The target was the cell division protein ZapA from Sphingomonadales.

Target sequence: MSEVTLMIGGRRHTVSCADGEEAHIANLGGMIDEKFAQMGNPAGPDSQNMLFAALLLADELHEARTTVLSAEKSRQKMADERDSLAARVEEMGDSSPAGAGAGWPADSAELAPALERFAELLENCADKLETKAPKD

Starting minibinder: SRRKRREARRQLLELKDEVLESLAYVKSGEASKKENARIFLYFVEEIPDLLFKVFLVELEEALEN

A model of the two together, with the target as the first chain:
């Protein structure tokens, strides 16, 4: 067993933890202290300030979960659409393009510009990841 | 973190290389209409999936700060 001392809202809190968990517990304490900073480092009852910090953390978790669930639902919808289009592509004979819809480039003259735009999109995204600066 | 950011950037550039290889094949004139449709489907699936992973990296960084 180990002890970790956390600084939260300008006060020391000592907690016991399993050996090897010290860094994790310290990180969690820092997250709580960050919420105190967001609240303006309030004076007053520690129990009330801890409750509000917990509510802020719970709210952030809720928003993150909601965002992930929304994105997952969108991914599933796109997967379903992709499966439908793939089935139509496999039904295409070499004779007639019955499955080609608007925005579906089956000819090389239509597909090549789309692929060029895909490459530019990917390069631009990669550049943004490299060049993001804090003083924007 | 920065490791995840660098990995995401590497994956974006690898997928760009796949796009460029497919572009060369499409321009060669050897691809059938069915093959062109399969190439398009592949990137319509792969690109959004990768962009979503990039979004998660950026979201995680924002939540850590």
């Amino acid at each position: 067993m180990s002890e970790v001392t956390l600084m939260i809202g300008g006060r020391r809190h000592t907690v016991s933890c399993a050996d090897g968990e010290e860094a994790h517990i310290a990180n969690l304490g820092g997250m709580i202290d960050e919420k105190f900073a967001q609240m303006g480092n309030p004076a007053g009852p520690d129990s009330q300030n801890m409750l509000f910090a917990a509510l802020l953390l719970a709210d952030e978790l809720h928003e993150a979960r909601t965002t992930v669930l929304s994105a997952e639902k969108s991914r599933q919808k796109m997967a379903d659409e992709r499966d439908s289009l793939a089935a139509r592509v496999e039904e295409m004979g070499d004779s007639s393009p019955a499955g080609a819809g608007a925005g579906w480039p089956a000819d090389s003259a239509e597909l090549a510009p789309a692929l060029e735009r895909f490459a530019e999109l990917l390069e631009n995204c990669a550049d943004k990841l490299e060049t993001k600066a804090p003083k924007d | 973190s920065r490791r995840k950011r660098r990995e995401a950037r590497r994956q974006l550039l690898e997928l760009k290389d796949e796009v460029l290889e497919s572009l060369a094949y499409v321009k060669s004139g050897e691809a059938s209409k069915k093959e062109n449709a399969r190439i398009f489907l592949y990137f319509v699936e792969e690109i959004p999936d990768l962009l979503f992973k990039v979004f998660l990296v950026e979201l995680e960084e924002a939540l850590e700060n």

Nothing was measured in a lab: every structure was predicted, and every outcome was judged by a computed score for the interface.

The first mutant combined Lys27Arg and Lys33Asn, and predicted binding was essentially unchanged. Arginine kept the salt bridge to target Glu116 but gave up contact with target Ala112. Asn33 found a hydrogen bond to the backbone of target Ser96, while hydrogen bonds elsewhere disappeared. The starting design remained the best design so far.

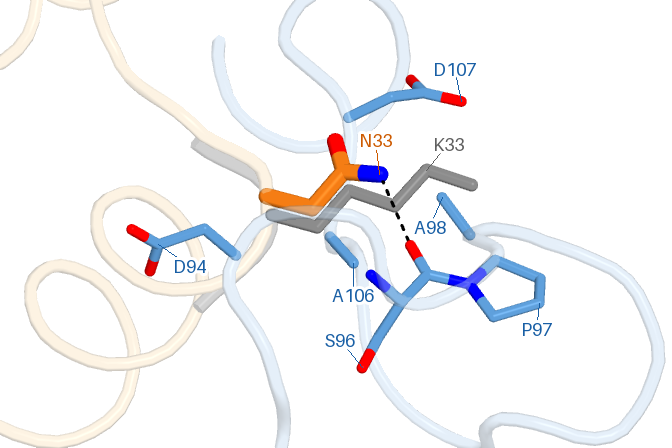
Lys33Asn is shown near target Ser96, Ala106 and Asp107, with the old side chain gray, the new one orange and target residues blue. In every panel, a dashed line is a polar contact in that particular model; the text goes by what most predictions agree on, which may be fewer bonds.

Lys33Asn came back with Phe55Val and Leu59Val, and together they were predicted to strengthen binding. Leu59 had only grazed target Thr67, whereas valine nestled against the target's Ala64, Thr67 and Val68. Binder position 55 switched from target Thr67 to Ala71, and Asn33 made only glancing contacts. The smaller side chains may have let the binder's second helix sit more snugly. All three changes were carried forward.

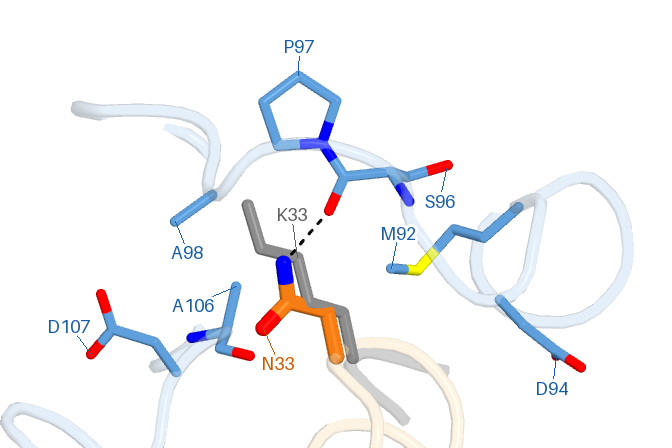
Lys33Asn is shown among target loop residues including Met92, Pro97 and Ala106.

Arg9Glu, Leu15Phe and Ala37Arg gave a large predicted loss. Glu9, on the binder's first helix, put a negative charge beside target Glu130, probably repelling it. Ala37 had fitted against target Val89 and Trp104, and the much longer arginine lost the tryptophan. Phe15 met target Leu122 as leucine had. The mutant was dropped.

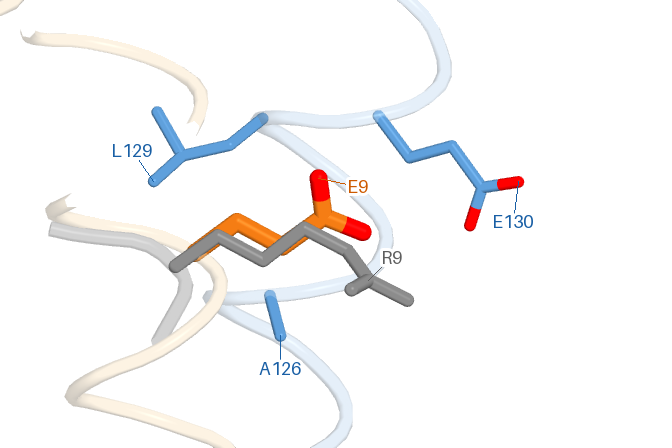
Arg9Glu is shown with target Ala126, Leu129 and Glu130.

The mutant with Lys16Arg, Lys27Arg, Pro48Val and Glu61Tyr was superior by the score. Arg16 formed a salt bridge with target Glu123, which lysine had only rested against in the preceding best design. Val48 added target Arg75 to the contact with Met78, and removing a proline may have steadied the second helix. Arg27 still paired with target Glu116, and position 61 had no stable partner before or after. Binder residues 32 to 34 also gained hydrogen bonds to the backbone of target Asp94. The credit could not be divided, and all four changes entered the best design so far.

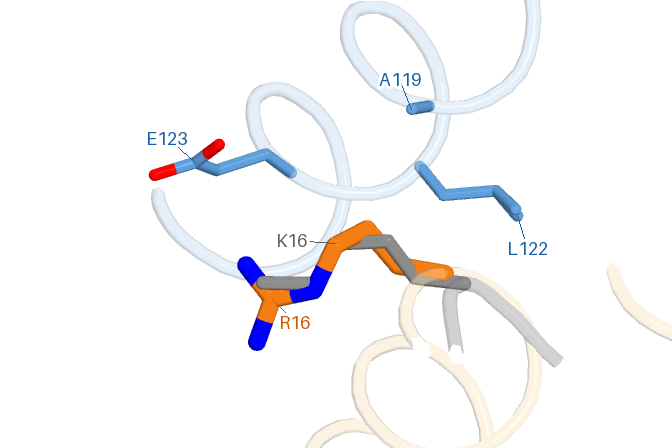
Lys16Arg is shown with target Ala119, Leu122 and Glu123.

Leu13Phe, Leu20Phe, Leu56Pro and Glu58Met were predicted to destabilize the complex severely. The phenylalanines touched the same target alanines as before, and Met58 added target Lys128. Pro56, however, lost leucine's contact with target Val68, and the bonds to target Asp94 vanished. Proline cannot donate a backbone hydrogen bond, so it may have distorted the second helix. None of these changes was kept.

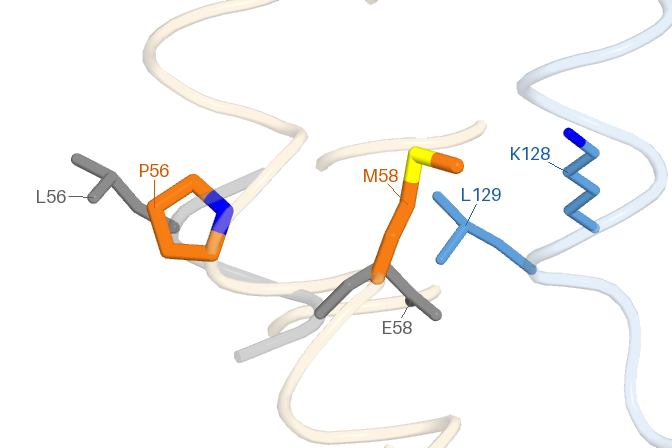
Glu58Met and Leu56Pro are shown with target Lys128 and Leu129, the old binder laid onto the new pose.

Next came Arg16Phe, Leu20Met and Lys34Asn, which were predicted to weaken binding and were set aside. Phenylalanine could not replace the salt bridge to target Glu123, and Met20 hardly reached target Ala119. Lys34 had lain across the target's Val89, Glu90, Met92 and Asp94, hydrogen bonding to backbone where a helix gave way to a loop. The shorter asparagine offered only a bond to target Gly93.

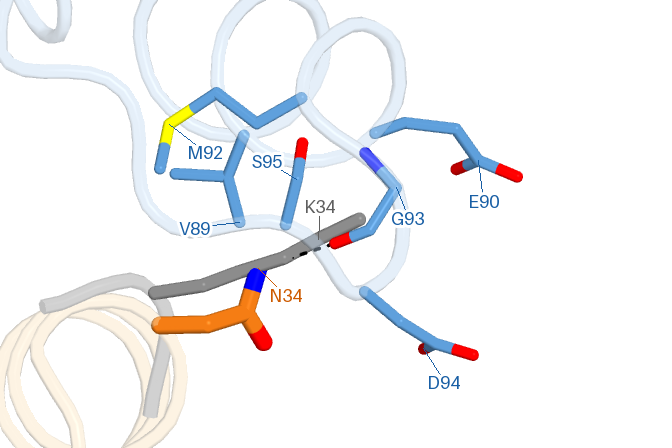
Lys34Asn is shown with target Val89, Glu90 and Met92 through Ser95.

Arg9Lys, Arg27Lys and Val44Ala made a mutant inferior by the score. Both lysines formed salt bridges, to target Glu130 and Glu116 respectively. Val44 had touched both target Arg82 and Phe118, while alanine merely brushed the latter, so lost packing was a plausible cause. The best design so far stood.

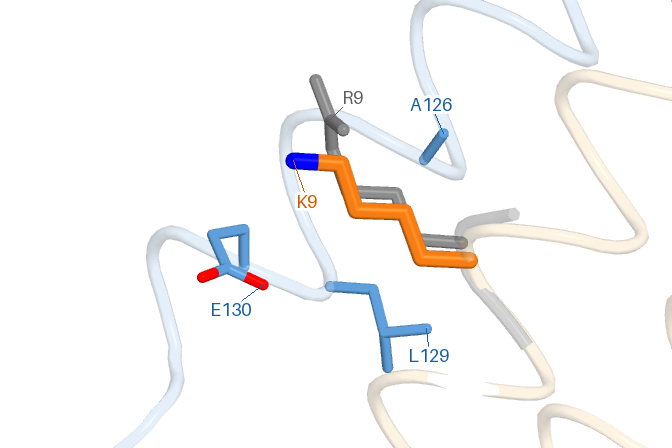
Arg9Lys is shown with target Ala126, Leu129 and Glu130.

Pairing Leu12Glu with Leu41Ala was predicted to diminish binding sharply. Leu41 had covered the target's Arg82, Leu85, Ala86 and Val89, a surface alanine could scarcely reach. Glu12 stayed against target Cys125 and Ala126 and even gained a hydrogen bond, but a charge on that nonpolar patch was probably costly. Either change could have dominated, and both were discarded.

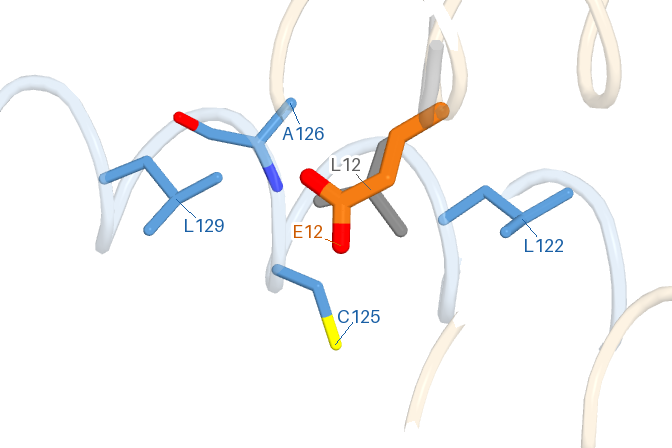
Leu12Glu is shown with target Leu122, Cys125, Ala126 and Leu129.

For Arg38Glu, Phe40Leu and Ile47Lys, the result was a predicted loss. Reversing the charge at binder position 38 removed the salt bridge to target Glu90. The Phe40 ring had sat among the target's Trp104, Pro105, Leu111, Ala114 and Phe118, whereas leucine reached only Leu85 and Leu111. Lys47 lost target Leu122 and brought a charge to a hydrophobic surface. These changes went no further.

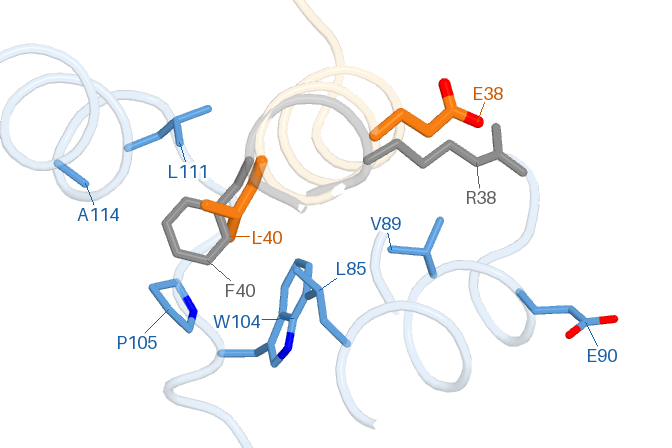
Phe40Leu and Arg38Glu are shown with target residues including Leu85, Glu90, Trp104 and Leu111.

Val19Met with Arg38Phe was predicted to weaken binding. Phe38 leaned on target Val89 in place of the salt bridge to Glu90, and Met19 kept target Leu115 and Phe118 but lost Ala119. The extra hydrophobic bulk apparently did not repay those losses, and neither change was kept.

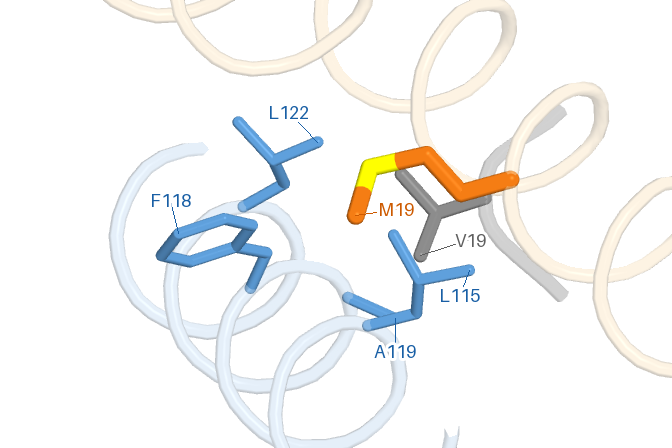
Val19Met is shown with target Leu115, Phe118, Ala119 and Leu122.

A mutant carrying Arg9Lys, Arg16His, Ala37Gly and Leu63Asn was inferior by the score. Lys9 held its contacts, but His16 lacked the salt bridge to target Glu123. Gly37 all but lost target Val89 and Trp104, and Asn63 gave up leucine's packing against target Glu60 and Ala64. Several small losses may have added up, and the mutant was dropped.

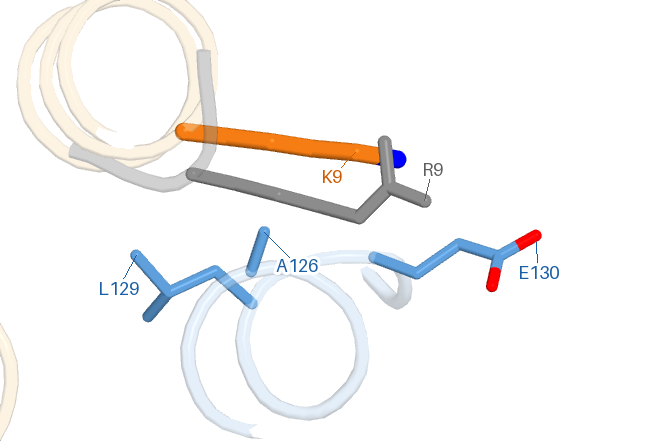
Arg9Lys is shown beside target Ala126, Leu129 and Glu130.

Leu13Glu and Glu64Ile left predicted binding about where it was. Glu13 loosened the contact with target Ala126, and binder position 64 hardly engaged the target in either form. Position 13 probably lay at the rim, where a charge could face water. The best design so far did not change.

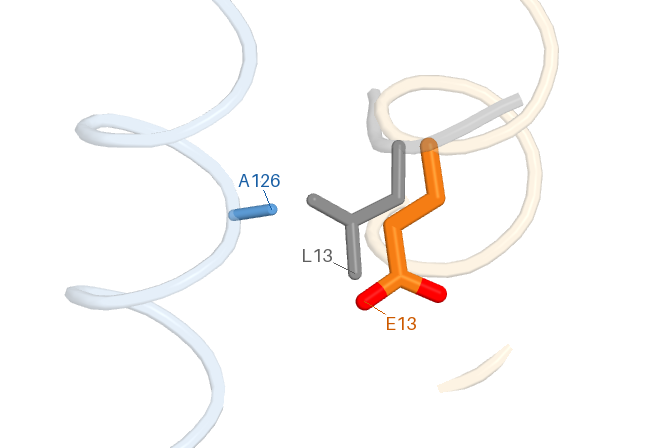
Leu13Glu is shown with target Ala126.

Leu15Arg, Leu41Gly, Val44Thr and Phe52Met were predicted to destabilize the complex greatly and were discarded. The mutant could not be placed reliably, so its contacts were unknown. All four original side chains had made hydrophobic contacts, including Leu15 with target Leu122 and Phe52 with target Ala71, Glu72 and Arg75. Replacing them together probably removed too much of the interface's core.

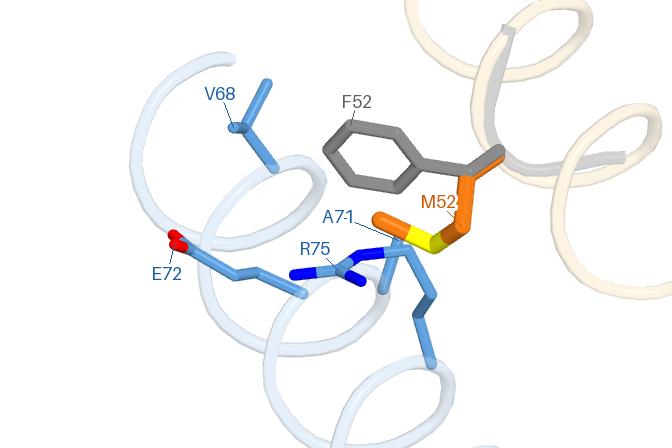
Phe52Met is shown with target Val68, Ala71, Glu72 and Arg75, the mutant laid onto the earlier design's pose.

With Arg16Lys, Lys34Arg and Asn36Lys came a predicted loss. Lys16 preserved the salt bridge to target Glu123, and Lys36 added contacts with target Ala106 and Asp107 and a hydrogen bond to Ser108. Arg34, though, lost lysine's hydrogen bonds to the backbone of target Glu90, Met92 and Asp94, which suggested that a positive charge alone was not enough there. The mutant was set aside.

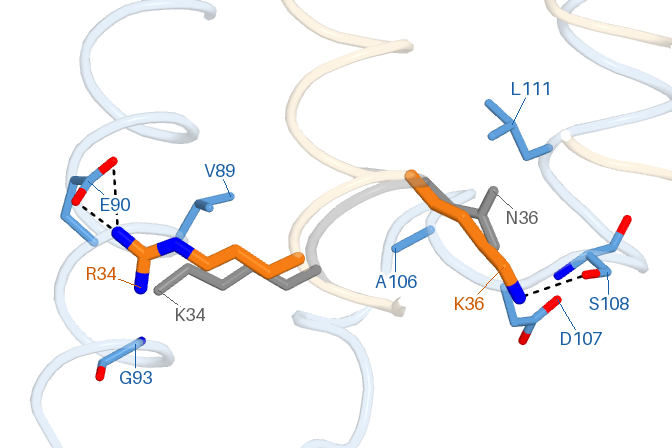
Lys34Arg and Asn36Lys are shown with target residues including Val89, Glu90, Ala106, Asp107 and Ser108.

Ser22Pro and Leu51Gln were predicted to boost binding. Their own contacts did not explain why: proline, like serine, only skimmed target Leu115, and glutamine largely gave up leucine's packing against target Leu121 and Cys125. Elsewhere, binder Val26 and Asn36 gained hydrogen bonds to target Ser108, perhaps through a small shift in pose. Both changes joined the best design so far.

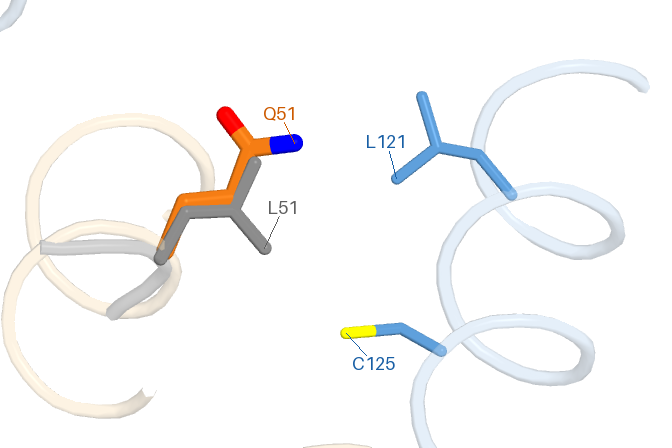
Leu51Gln is shown with target Leu121 and Cys125.

The combination of Arg27Leu, Phe40Met and Asn65His was far inferior by the score. Leu27 touched target Ala112 but could not pair with Glu116. Met40 kept the target's Leu111, Ala114 and Phe118 while losing Trp104 and Pro105 in the neighbouring loop, and His65, at the binder's tip, let go of target Lys135. Any of these losses could have contributed, and none of the changes was kept.

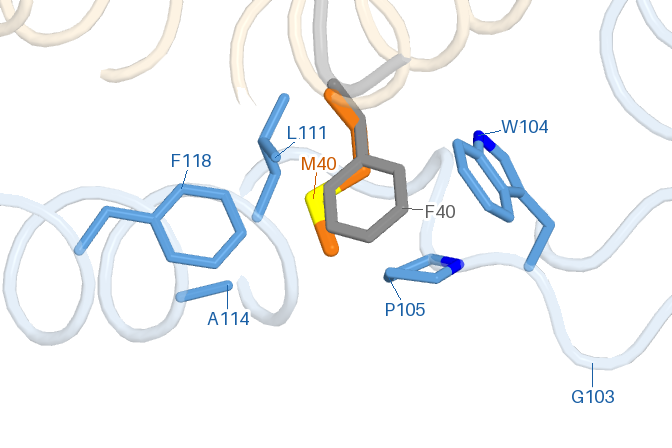
Phe40Met is shown with target Trp104, Pro105, Leu111, Ala114 and Phe118.

Phe40Leu, Asp49Tyr and Val59Tyr were predicted to weaken binding greatly. This time leucine retained most of the phenylalanine's partners, trading target Ala114 for Leu85, and binder position 49 had little contact before or after. Tyr59 held target Val68 but lost Ala64 and Thr67, so its ring may have been too bulky for the place valine had filled. The mutant was dropped.

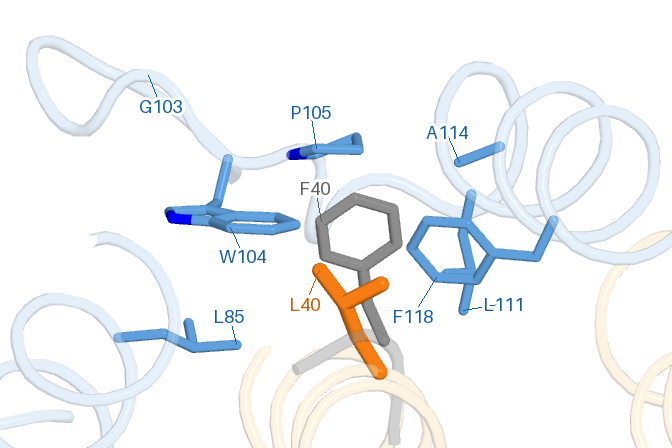
Phe40Leu is shown with target residues including Leu85, Trp104, Pro105, Leu111 and Phe118.

The best design overall carried Lys16Arg, Ser22Pro, Lys27Arg, Lys33Asn, Pro48Val, Leu51Gln, Phe55Val, Leu59Val and Glu61Tyr. It was far superior to the start by the score, and its interface was predicted with confidence.

Final minibinder: SRRKRREARRQLLELRDEVLEPLAYVRSGEASNKENARIFLYFVEEIVDLQFKVVLVEVEYALEN

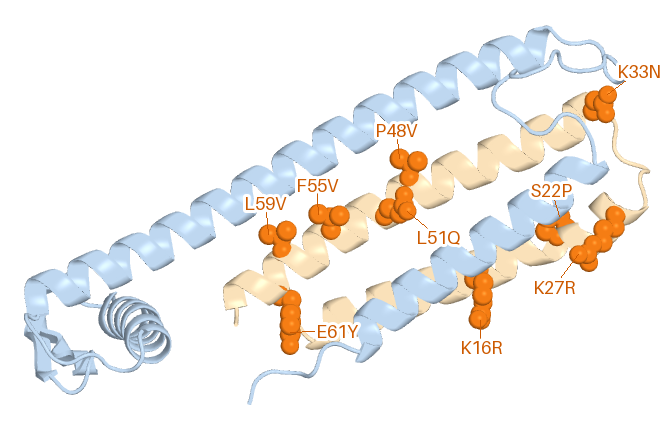
The whole final complex is shown with the target pale blue, the binder pale orange and the side chains that differ from the start as orange spheres.

Since changes always came in groups, the lessons for single positions were inferences. Above all, the predictions favored a hydrophobic face across both binder helices. On the first, Leu12, Leu15, Val19 and Leu23 followed the target helix from Ala112 to Ala126. On the second, Phe40 reached from target Trp104 to Phe118, Leu41 and Val44 covered the stretch from target Arg82 to Val89, and a small alanine suited position 37. Further along, compact valines at 48, 55 and 59 joined Phe52 and Leu56 against the target between Ala64 and Met78.

Around that core, the predictions favored positive side chains at binder positions 9, 16, 27 and 38, facing target Glu130, Glu123, Glu116 and Glu90, and a lysine at 34 bonded to the target's backbone from Glu90 to Asp94. Polar side chains were tolerated at binder positions 13 and 51. The predictions went against mutants that shrank or charged the core, removed or reversed those positive charges, or placed a proline at 56 or a large ring at 59.